User: A lysine ringed by heavy-chain tyrosines and an aspartate marks this site on a POU-specific domain-containing protein from Clostridiaceae. The binder is an antibody Fv, numbered sequentially along each chain.

Target: MLKTFYDPAVEQKGIEKGIEKGIEKGRKEGLLQGLEKLLGIKFSDTSYMSRIKKIEDEDTLNSLFEDVIKSNSIEEFKEKLKQRKLN

Starting antibody: VH: QVQLQQSGAELAKPGASVNLSCKASGYTLTDSSIHWVKQRPGQGLEWIGYIYPKPNYESYNQQFKDKATLTADKSSSTAYMQLSRLTYEDSSVYYCARREDDDFDDDYEVQVWGTGTTVTVSS VL: DVLMTQIPLSLPVSLGDQASISCRSSQNLVDFDGNIYLEWYLQKPGQSPKLLIYKASNRASGVPDRFSGSGSGTDFTLKISRVEAEDLGVYYCFQTFNTPYTFGSGTKLEIK

Predicted complex (target, then binder):
């Protein structure tokens, strides 16, 4: 006897989860690309992208945007980045 | 042992697109970036960009932003580069290279290059 | 973009000679911690490039100690203390400090 159960609510939740994951991935990639551009324009130094590109937390990436904007030097930005990595 | 296997030579007409592949063996894509480099016959090297598959991140040389699209399939350990709207200037050897990017606790691992894929654009 | 200027473009040598190749960048390649984002590659005829030197002075695994890199800031040098036939090819410097990453124009090391 086949016990396959099709539940429309389970299917709908699966679809919604797939869309949500797609939006999250797009936002994180966009934040990383924006950070690279901003660092290049502001400091002519994208070397810290080697570490930043590994960050998966969207809130951390958003805070890094603020850090770049508020930093007056690459040194100031580097110190803020260190505080986030080590902790 | 780490190896990058690139897809075979491509012959295409102007205006077409080609998709080049770069399959990693003996290592996973998730711990390194895959860079793509162009070399015209008898000429120097040009950096196209890289993809970092986890998280998915792409960086492009602006000169190639409308020419090249980089993707990766983590389940098959394969990176791809699509070249679009081909012209005769796109005839080149294209290399992929696995590169361990630097971090604060600096530990460079093996850097590996593929053997290259020749793309020839001809009428 | 960071311009990478290599001198000379062609370097004819006899086997056993010392060879010296210069690379200059249009901007500083050293970060605040002193890390240097300059690499040297050798491309032998018919082959893909291979890493020789990273961070300006560190030899990659398997690279003979007759290869040495030096320099900081914007001026970098690759030296080969005793050229061997297997050293023939084109040498490239490469920076990864600021995107787009850029290669030097290359130096062809050739016998004679």
């Amino acid at each position: 006897m086949l016990k396959t159960f099709y539940d429309p609510a389970v299917e709908q939740k699966g679809i919604e989860k797939g869309i949500e994951k797609g939006i999250e991935k797009g936002r994180k990639e966009g934040l990383l690309q924006g950070l690279e551009k901003l660092l290049g324009i502001k400091f002519s130094d994208t070397s810290y992208m080697s570490r930043i590109k590994k960050i998966e937390d969207e809130d951390t990436l958003n805070s890094l945007f603020e850090d770049v904007i508020k930093s007056n030097s690459i040194e100031e930005f580097k110190e803020k980045l260190k505080q986030r990595k080590l902790n | 042992q780490v190896q990058l296997q690139q897809s075979g030579a491509e012959l295409a007409k102007p205006g077409a697109s080609v998709n080049l592949s770069c399959k990693a063996s003996g290592y996973t894509l998730t711990d390194s970036s895959i860079h793509w480099v162009k070399q015209r016959p008898g000429q120097g090297l040009e950096w196209i960009g890289y993809i970092y598959p986890k998280p998915n991140y792409e960086s492009y040389n602006q000169q190639f932003k409308d020419k090249a699209t980089l993707t990766a399939d983590k389940s098959s350990s394969t990176a791809y580069m699509q070249l679009s709207r081909l012209t005769y200037e796109d005839s080149s050897v294209y290399y992929c290279a696995r590169r361990e990017d630097d971090d604060f606790d600096d530990d460079y691992e093996v850097q590996v290059w593929g053997t290259g894929t020749t793309v020839t654009v001809s009428s | 973009d960071v311009l990478m200027t290599q001198i000379p473009l062609s370097l004819p040598v006899s086997l056993g000679d010392q060879a010296s190749i210069s690379c200059r960048s249009s901007q500083n390649l050293v970060d605040f911690d002193g890390n240097i984002y300059l690499e040297w590659y050798l491309q032998k005829p018919g082959q893909s490039p291979k890493l020789l030197i990273y961070k300006a002075s560190n030899r990659a695994s398997g690279v003979p100690d007759r290869f040495s890199g030096s320099g900081s800031g914007t001026d970098f040098t690759l030296k080969i203390s005793r050229v061997e036939a297997e050293d023939l090819g084109v040498y490239y410097c490469f920076q990864t400090f600021n995107t787009p990453y850029t290669f030097g124009s290359g130096t062809k090391l050739e016998i004679k």

How do they meet?

Model: The heavy chain surrounds that lysine, target Lys53, while the light chain follows the target loop from Ser44 to Thr46 and reaches Lys78. All structures and outcomes here are unverified predictions from a structural model. Each candidate is compared with the template, the best design so far.

User: Does heavy-chain D101T with light-chain D33N/Y37K make a better or worse binder?

Model: A worse one, by prediction. In the template, heavy-chain Asp101 and light-chain Asp33 form salt bridges with target Lys53 and Lys78, and light-chain Tyr37 rests against target Ser47. The candidate has no reliable placement. Removing acids and adding a lysine plausibly suits this basic surface poorly.

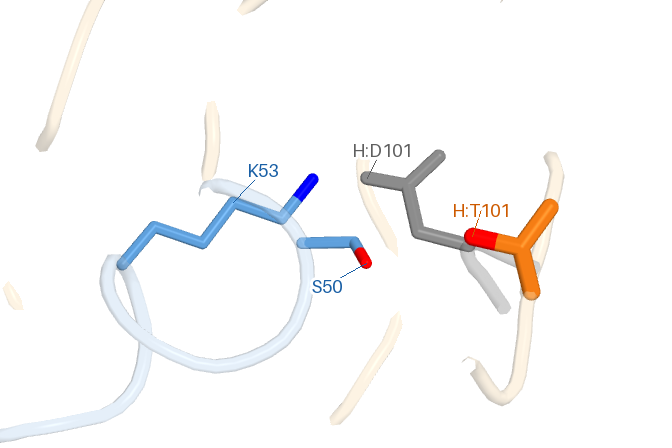
Heavy-chain D101T beside target Ser50 and Lys53, with the old side chain gray, the new one orange and target residues blue. These views use one predicted model apiece and draw its polar contacts as dashes; the text goes by what most predictions agree on, which may be fewer bonds.

User: Predict the consequence of heavy-chain Y50H/D102S/F104P for engagement.

Model: Probably little change, so the template stays. Heavy-chain His50 gives up the tyrosine's contact with target Lys53, Ser102 only grazes the target, and Pro104 still meets target Arg51. Gains elsewhere, including a salt bridge from light-chain Asp31 to that arginine, may offset the losses.

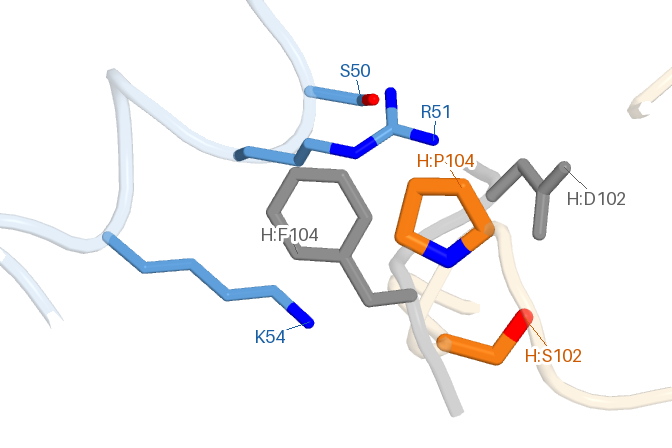
Heavy-chain F104P/D102S near target Ser50, Arg51 and Lys54, with the old binder laid onto the new pose.

User: Briefly: heavy-chain Y50F/P55I/D102Y and binding?

Model: Predicted to impair it greatly. The template's heavy-chain Tyr50 and Pro55 both lie against target Lys53, while Asp102 skims target Ser50. The model cannot place this candidate with confidence. Added bulk may crowd the site, but no substitution can be singled out.

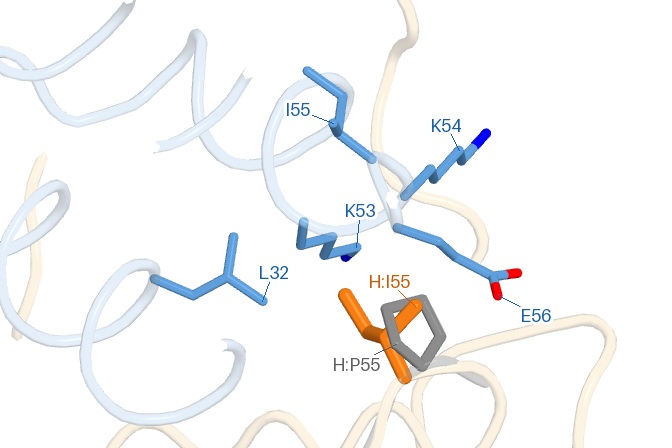
Heavy-chain P55I laid onto the earlier pose, near target Lys53, Lys54 and Glu56.

User: Better or worse with heavy-chain S33N/D102E and light-chain N98D?

Model: Much worse, the model suggests, with no dependable pose. The original heavy-chain residues make only glancing contacts, and light-chain Asn98 rests against target Ser44. An aspartate there might be repelled by neighboring target Asp45, though its effect is not isolated.

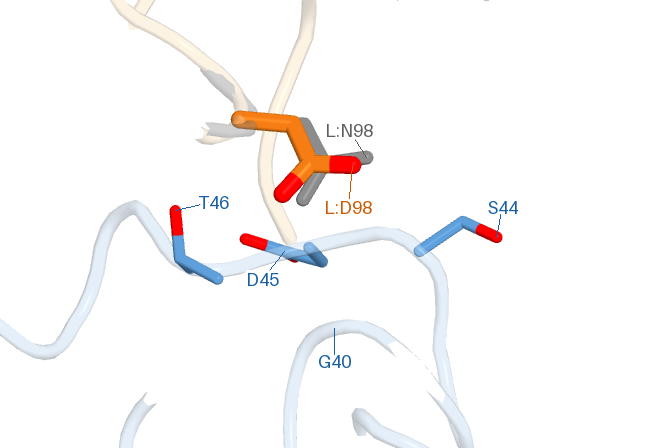
Light-chain N98D laid onto the earlier pose, near target Gly40, Ser44, Asp45 and Thr46.

User: What should light-chain F32G/F97I/N98L do to engagement?

Model: Probably strengthen it greatly, and this becomes the template. Light-chain Phe32 lay against target Glu75 and Lys78; Gly32 instead hydrogen-bonds through its backbone to target Tyr48 and Lys78. Removing the ring may let the loop settle closer, since light-chain Asp31 and Asp33 now engage Tyr48 too. Light-chain Ile97 keeps the backbone pairing with target Thr46 and Ser47, and Leu98 adds target Gly40 to the Ser44 contact. The gain belongs to the set.

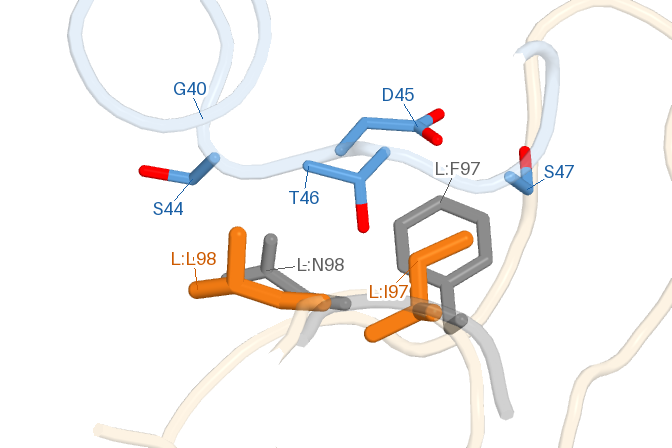
Light-chain F97I/N98L beside target Gly40 and the stretch from Ser44 to Ser47.

User: Light-chain Q27H and binding?

Model: A severe predicted impairment. Light-chain Gln27 hydrogen-bonds to the backbone of target Ser44, and with histidine no trustworthy pose emerges. The shorter, stiffer side chain probably cannot reproduce that bond.

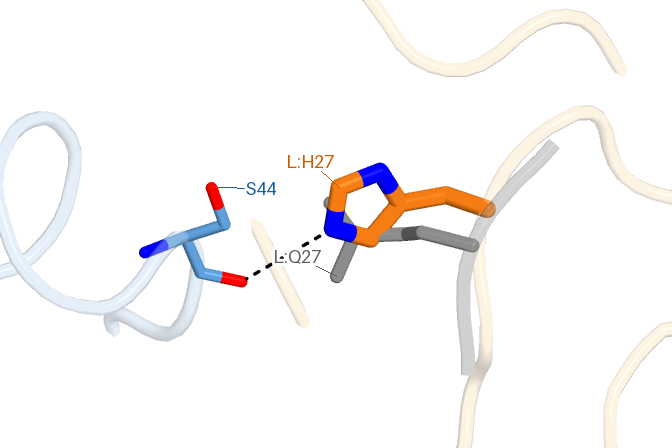
Light-chain Q27H beside target Ser44.

User: Is light-chain I97V a better or worse binder?

Model: Worse, as modelled. The backbone bonds to target Thr46 and Ser47 survive, but the contact with target Asp45 disappears. Valine, one carbon smaller, seems too short to reach it.

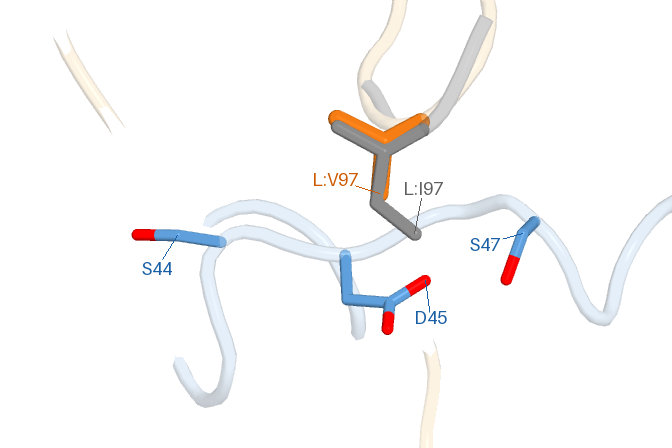
Light-chain I97V near target Ser44, Asp45 and Ser47.

User: Predict engagement with heavy-chain Y52R.

Model: Probably far weaker. Heavy-chain Tyr52 lies against target Lys53 and Lys54, and the arginine candidate has no convincing placement. A ring can cushion the lysines' hydrocarbon stems, whereas another positive charge likely repels them.

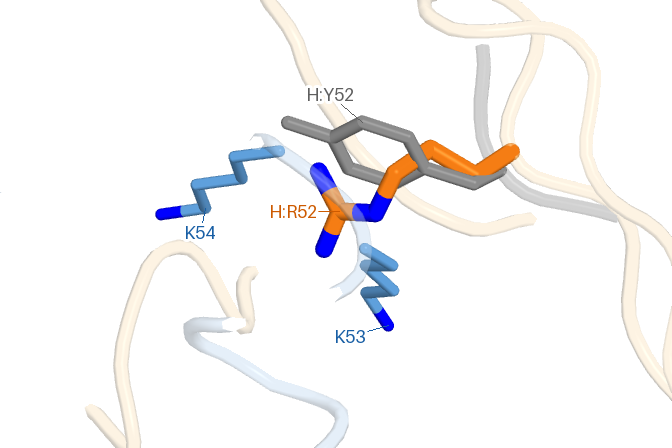
Heavy-chain Y52R laid onto the earlier pose, beside target Lys53 and Lys54.

User: Briefly: light-chain Q27L/I97Q/T99Y?

Model: Expected to impair binding badly, leaving the pose uncertain. Leucine cannot make light-chain Gln27's side-chain hydrogen bond, glutamine replaces the nonpolar contact with target Asp45, and tyrosine may be too large where light-chain Thr99 bonds to target Glu36. Any of these could contribute.

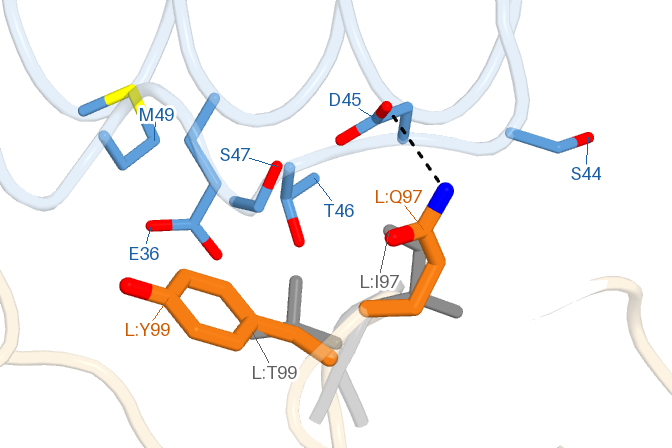
Light-chain I97Q/T99Y near target Glu36, Asp45, Thr46 and Ser47.

User: Does light-chain L98P make a better or worse binder?

Model: A much worse one in the model, without a reliable pose. Light-chain Leu98 covers target Gly40 and Ser44. Proline has less reach and may distort the backbone between light-chain Ile97 and Thr99, which both bond to target Thr46.

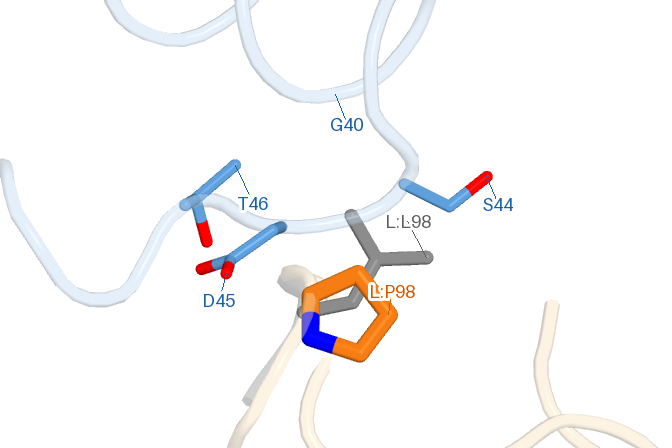
Light-chain L98P near target Gly40, Ser44, Asp45 and Thr46.

User: What follows for engagement from heavy-chain D102N?

Model: Probably a large loss, and the placement becomes uncertain. Heavy-chain Asp102 has no consistent target contact in this template, so contacts do not explain it. Nor is charge a sufficient explanation, since serine was tolerated in an earlier combination.

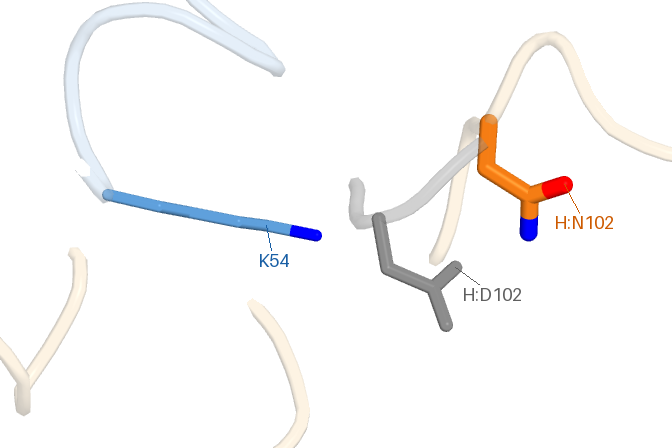
Heavy-chain D102N laid onto the earlier pose, near target Lys54.

User: Heavy-chain K54R with light-chain G32Q/I97L, and binding?

Model: Predicted to impair it. Heavy-chain Arg54 remains peripheral, and light-chain Leu97 keeps isoleucine's contacts. Light-chain Gln32 meets target Glu75, but the Gly32 backbone bonds vanish, as do the contacts of light-chain Asp31 and Asp33 with target Tyr48. That loss is the likeliest cause, despite a new salt bridge between heavy-chain Asp105 and target Arg51.

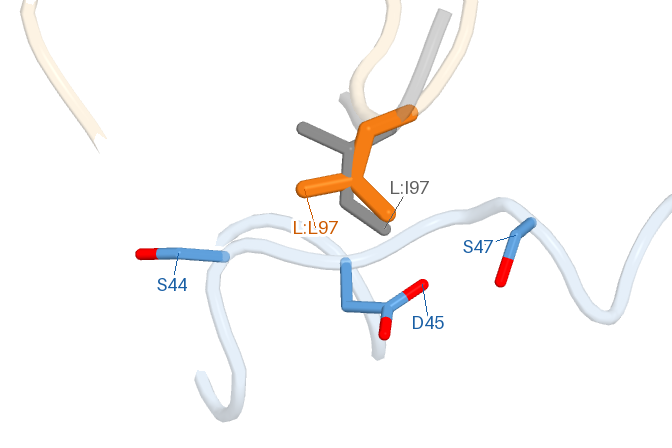
Light-chain I97L near target Ser44, Asp45 and Ser47.

User: Better or worse with heavy-chain D101S and light-chain V30H/I97Q?

Model: Far worse, by prediction, with no credible placement. Serine cannot keep heavy-chain Asp101's salt bridge to target Lys53. Light-chain Ile97 and, marginally, Val30 touch target Asp45, and both become polar. Their separate effects are unknown.

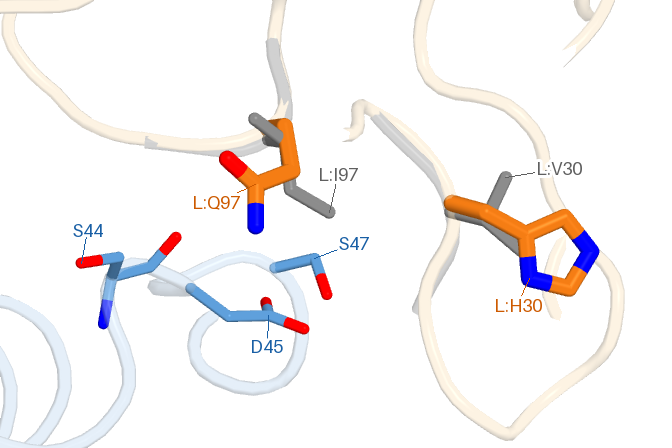
Light-chain I97Q/V30H laid onto the earlier pose, near target Ser44, Asp45 and Ser47.

User: Predict the consequence of heavy-chain P55N.

Model: Probably stronger engagement, and it becomes the template. Heavy-chain Pro55 no longer had a consistent contact, whereas Asn55 hydrogen-bonds to the backbone of target Lys53. Its amide appears to supply a donor that proline lacks.

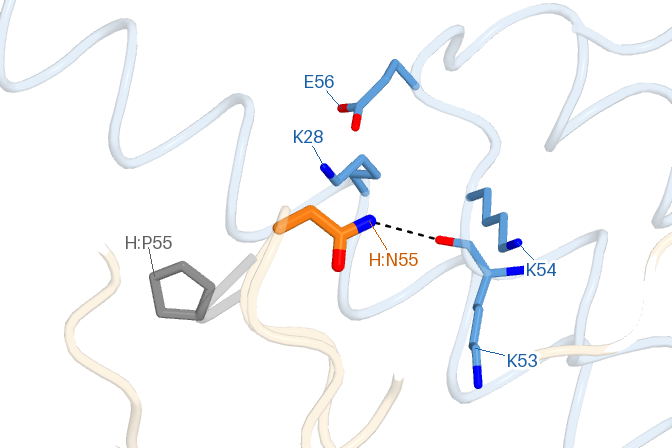
Heavy-chain P55N near target Lys28, Lys53, Lys54 and Glu56, with the old binder laid onto the new pose.

User: Briefly: light-chain Y37L and binding?

Model: Predicted to improve it, so it joins the template. Light-chain Tyr37 pressed against target Ser47, which leucine only brushes. Light-chain Thr99 gains a hydrogen bond to target Thr46, while backbone bonds from light-chain Ile97 to Thr46 and heavy-chain Asp102 to target Ser50 drop out. These mixed changes do not clearly explain the gain.

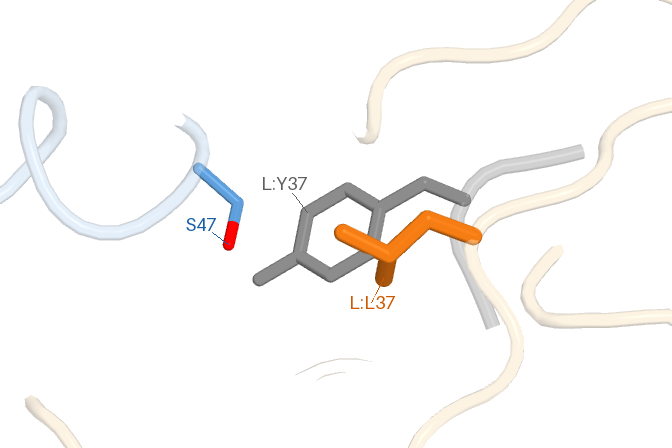
Light-chain Y37L beside target Ser47.

User: Does light-chain D31E/G32A/T99K give a better or worse binder?

Model: Much worse, the model suggests, with no settled pose. Light-chain Asp31 and Gly32 fit against target Tyr48, where larger residues may not. Lysine also removes the Thr99 hydroxyl that bonds to target Glu36 and Thr46. Either region could be responsible.

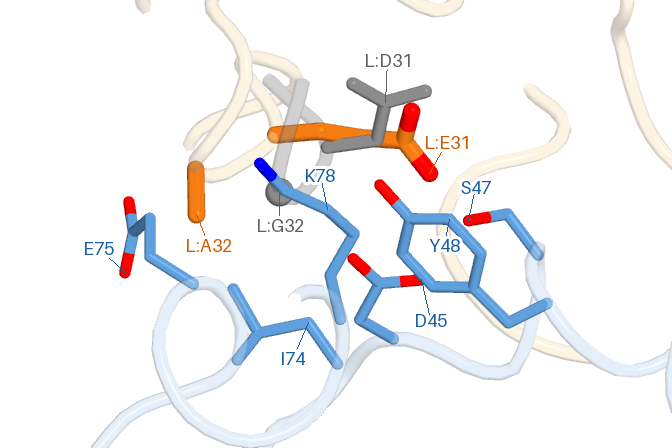
Light-chain D31E/G32A laid onto the earlier pose, near target Tyr48, Glu75 and Lys78.

User: Predict engagement with heavy-chain Y52R on this template.

Model: Probably far weaker again, with no dependable placement. Heavy-chain Tyr52 still lies against target Lys53 and Lys54, so the same charge repulsion plausibly applies.

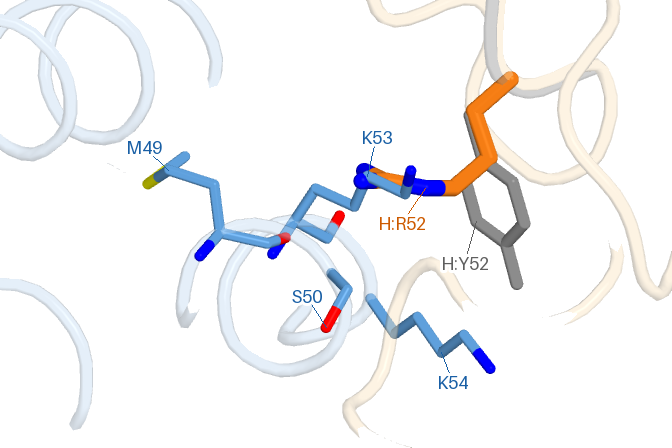
Heavy-chain Y52R laid onto the earlier pose, near target Met49, Ser50, Lys53 and Lys54.

User: Which design comes out best, and what does this target want?

Model: The best carries heavy-chain P55N and light-chain F32G/Y37L/F97I/N98L. It has a confidently modelled interface and is predicted to bind far better than the start.

Final antibody: VH: QVQLQQSGAELAKPGASVNLSCKASGYTLTDSSIHWVKQRPGQGLEWIGYIYPKNNYESYNQQFKDKATLTADKSSSTAYMQLSRLTYEDSSVYYCARREDDDFDDDYEVQVWGTGTTVTVSS VL: DVLMTQIPLSLPVSLGDQASISCRSSQNLVDGDGNILLEWYLQKPGQSPKLLIYKASNRASGVPDRFSGSGSGTDFTLKISRVEAEDLGVYYCFQTILTPYTFGSGTKLEIK

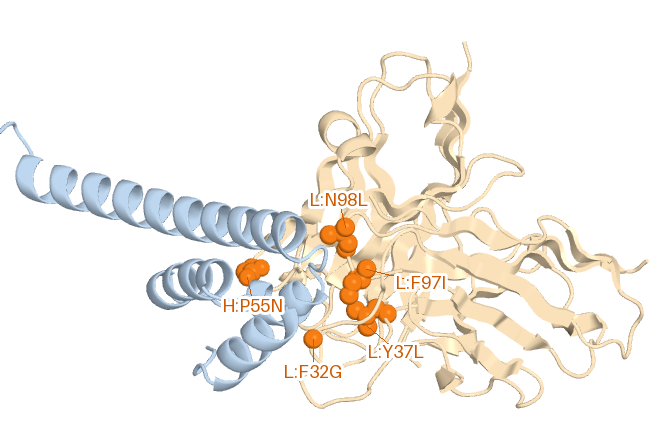
The final complex, with the target pale blue, the binder pale orange and side chains that differ from the start as orange spheres.

Around target Lys53 and Lys54, the predictions favor heavy-chain Tyr52's ring, Asp101's negative charge and Asn55's hydrogen bonding. Target Glu36 takes hydrogen bonds from the hydroxyls of heavy-chain Tyr57 and Ser59 and light-chain Thr99.

Along the target loop, they favor light-chain Gln27 for backbone bonding, nonpolar Ile97 and Leu98 for close contact, and leucine over tyrosine at light-chain 37. Near target Tyr48, the best design has tiny light-chain Gly32 between aspartates, with Asp33 pairing with target Lys78 and Lys82.

They disfavor arginine at heavy-chain 52, asparagine at heavy-chain 102, and histidine at 27, valine at 97 or proline at 98 in the light chain. Enlarging light-chain Gly32 or removing heavy-chain Asp101's charge also looks unfavorable, though that evidence comes only from combined substitutions.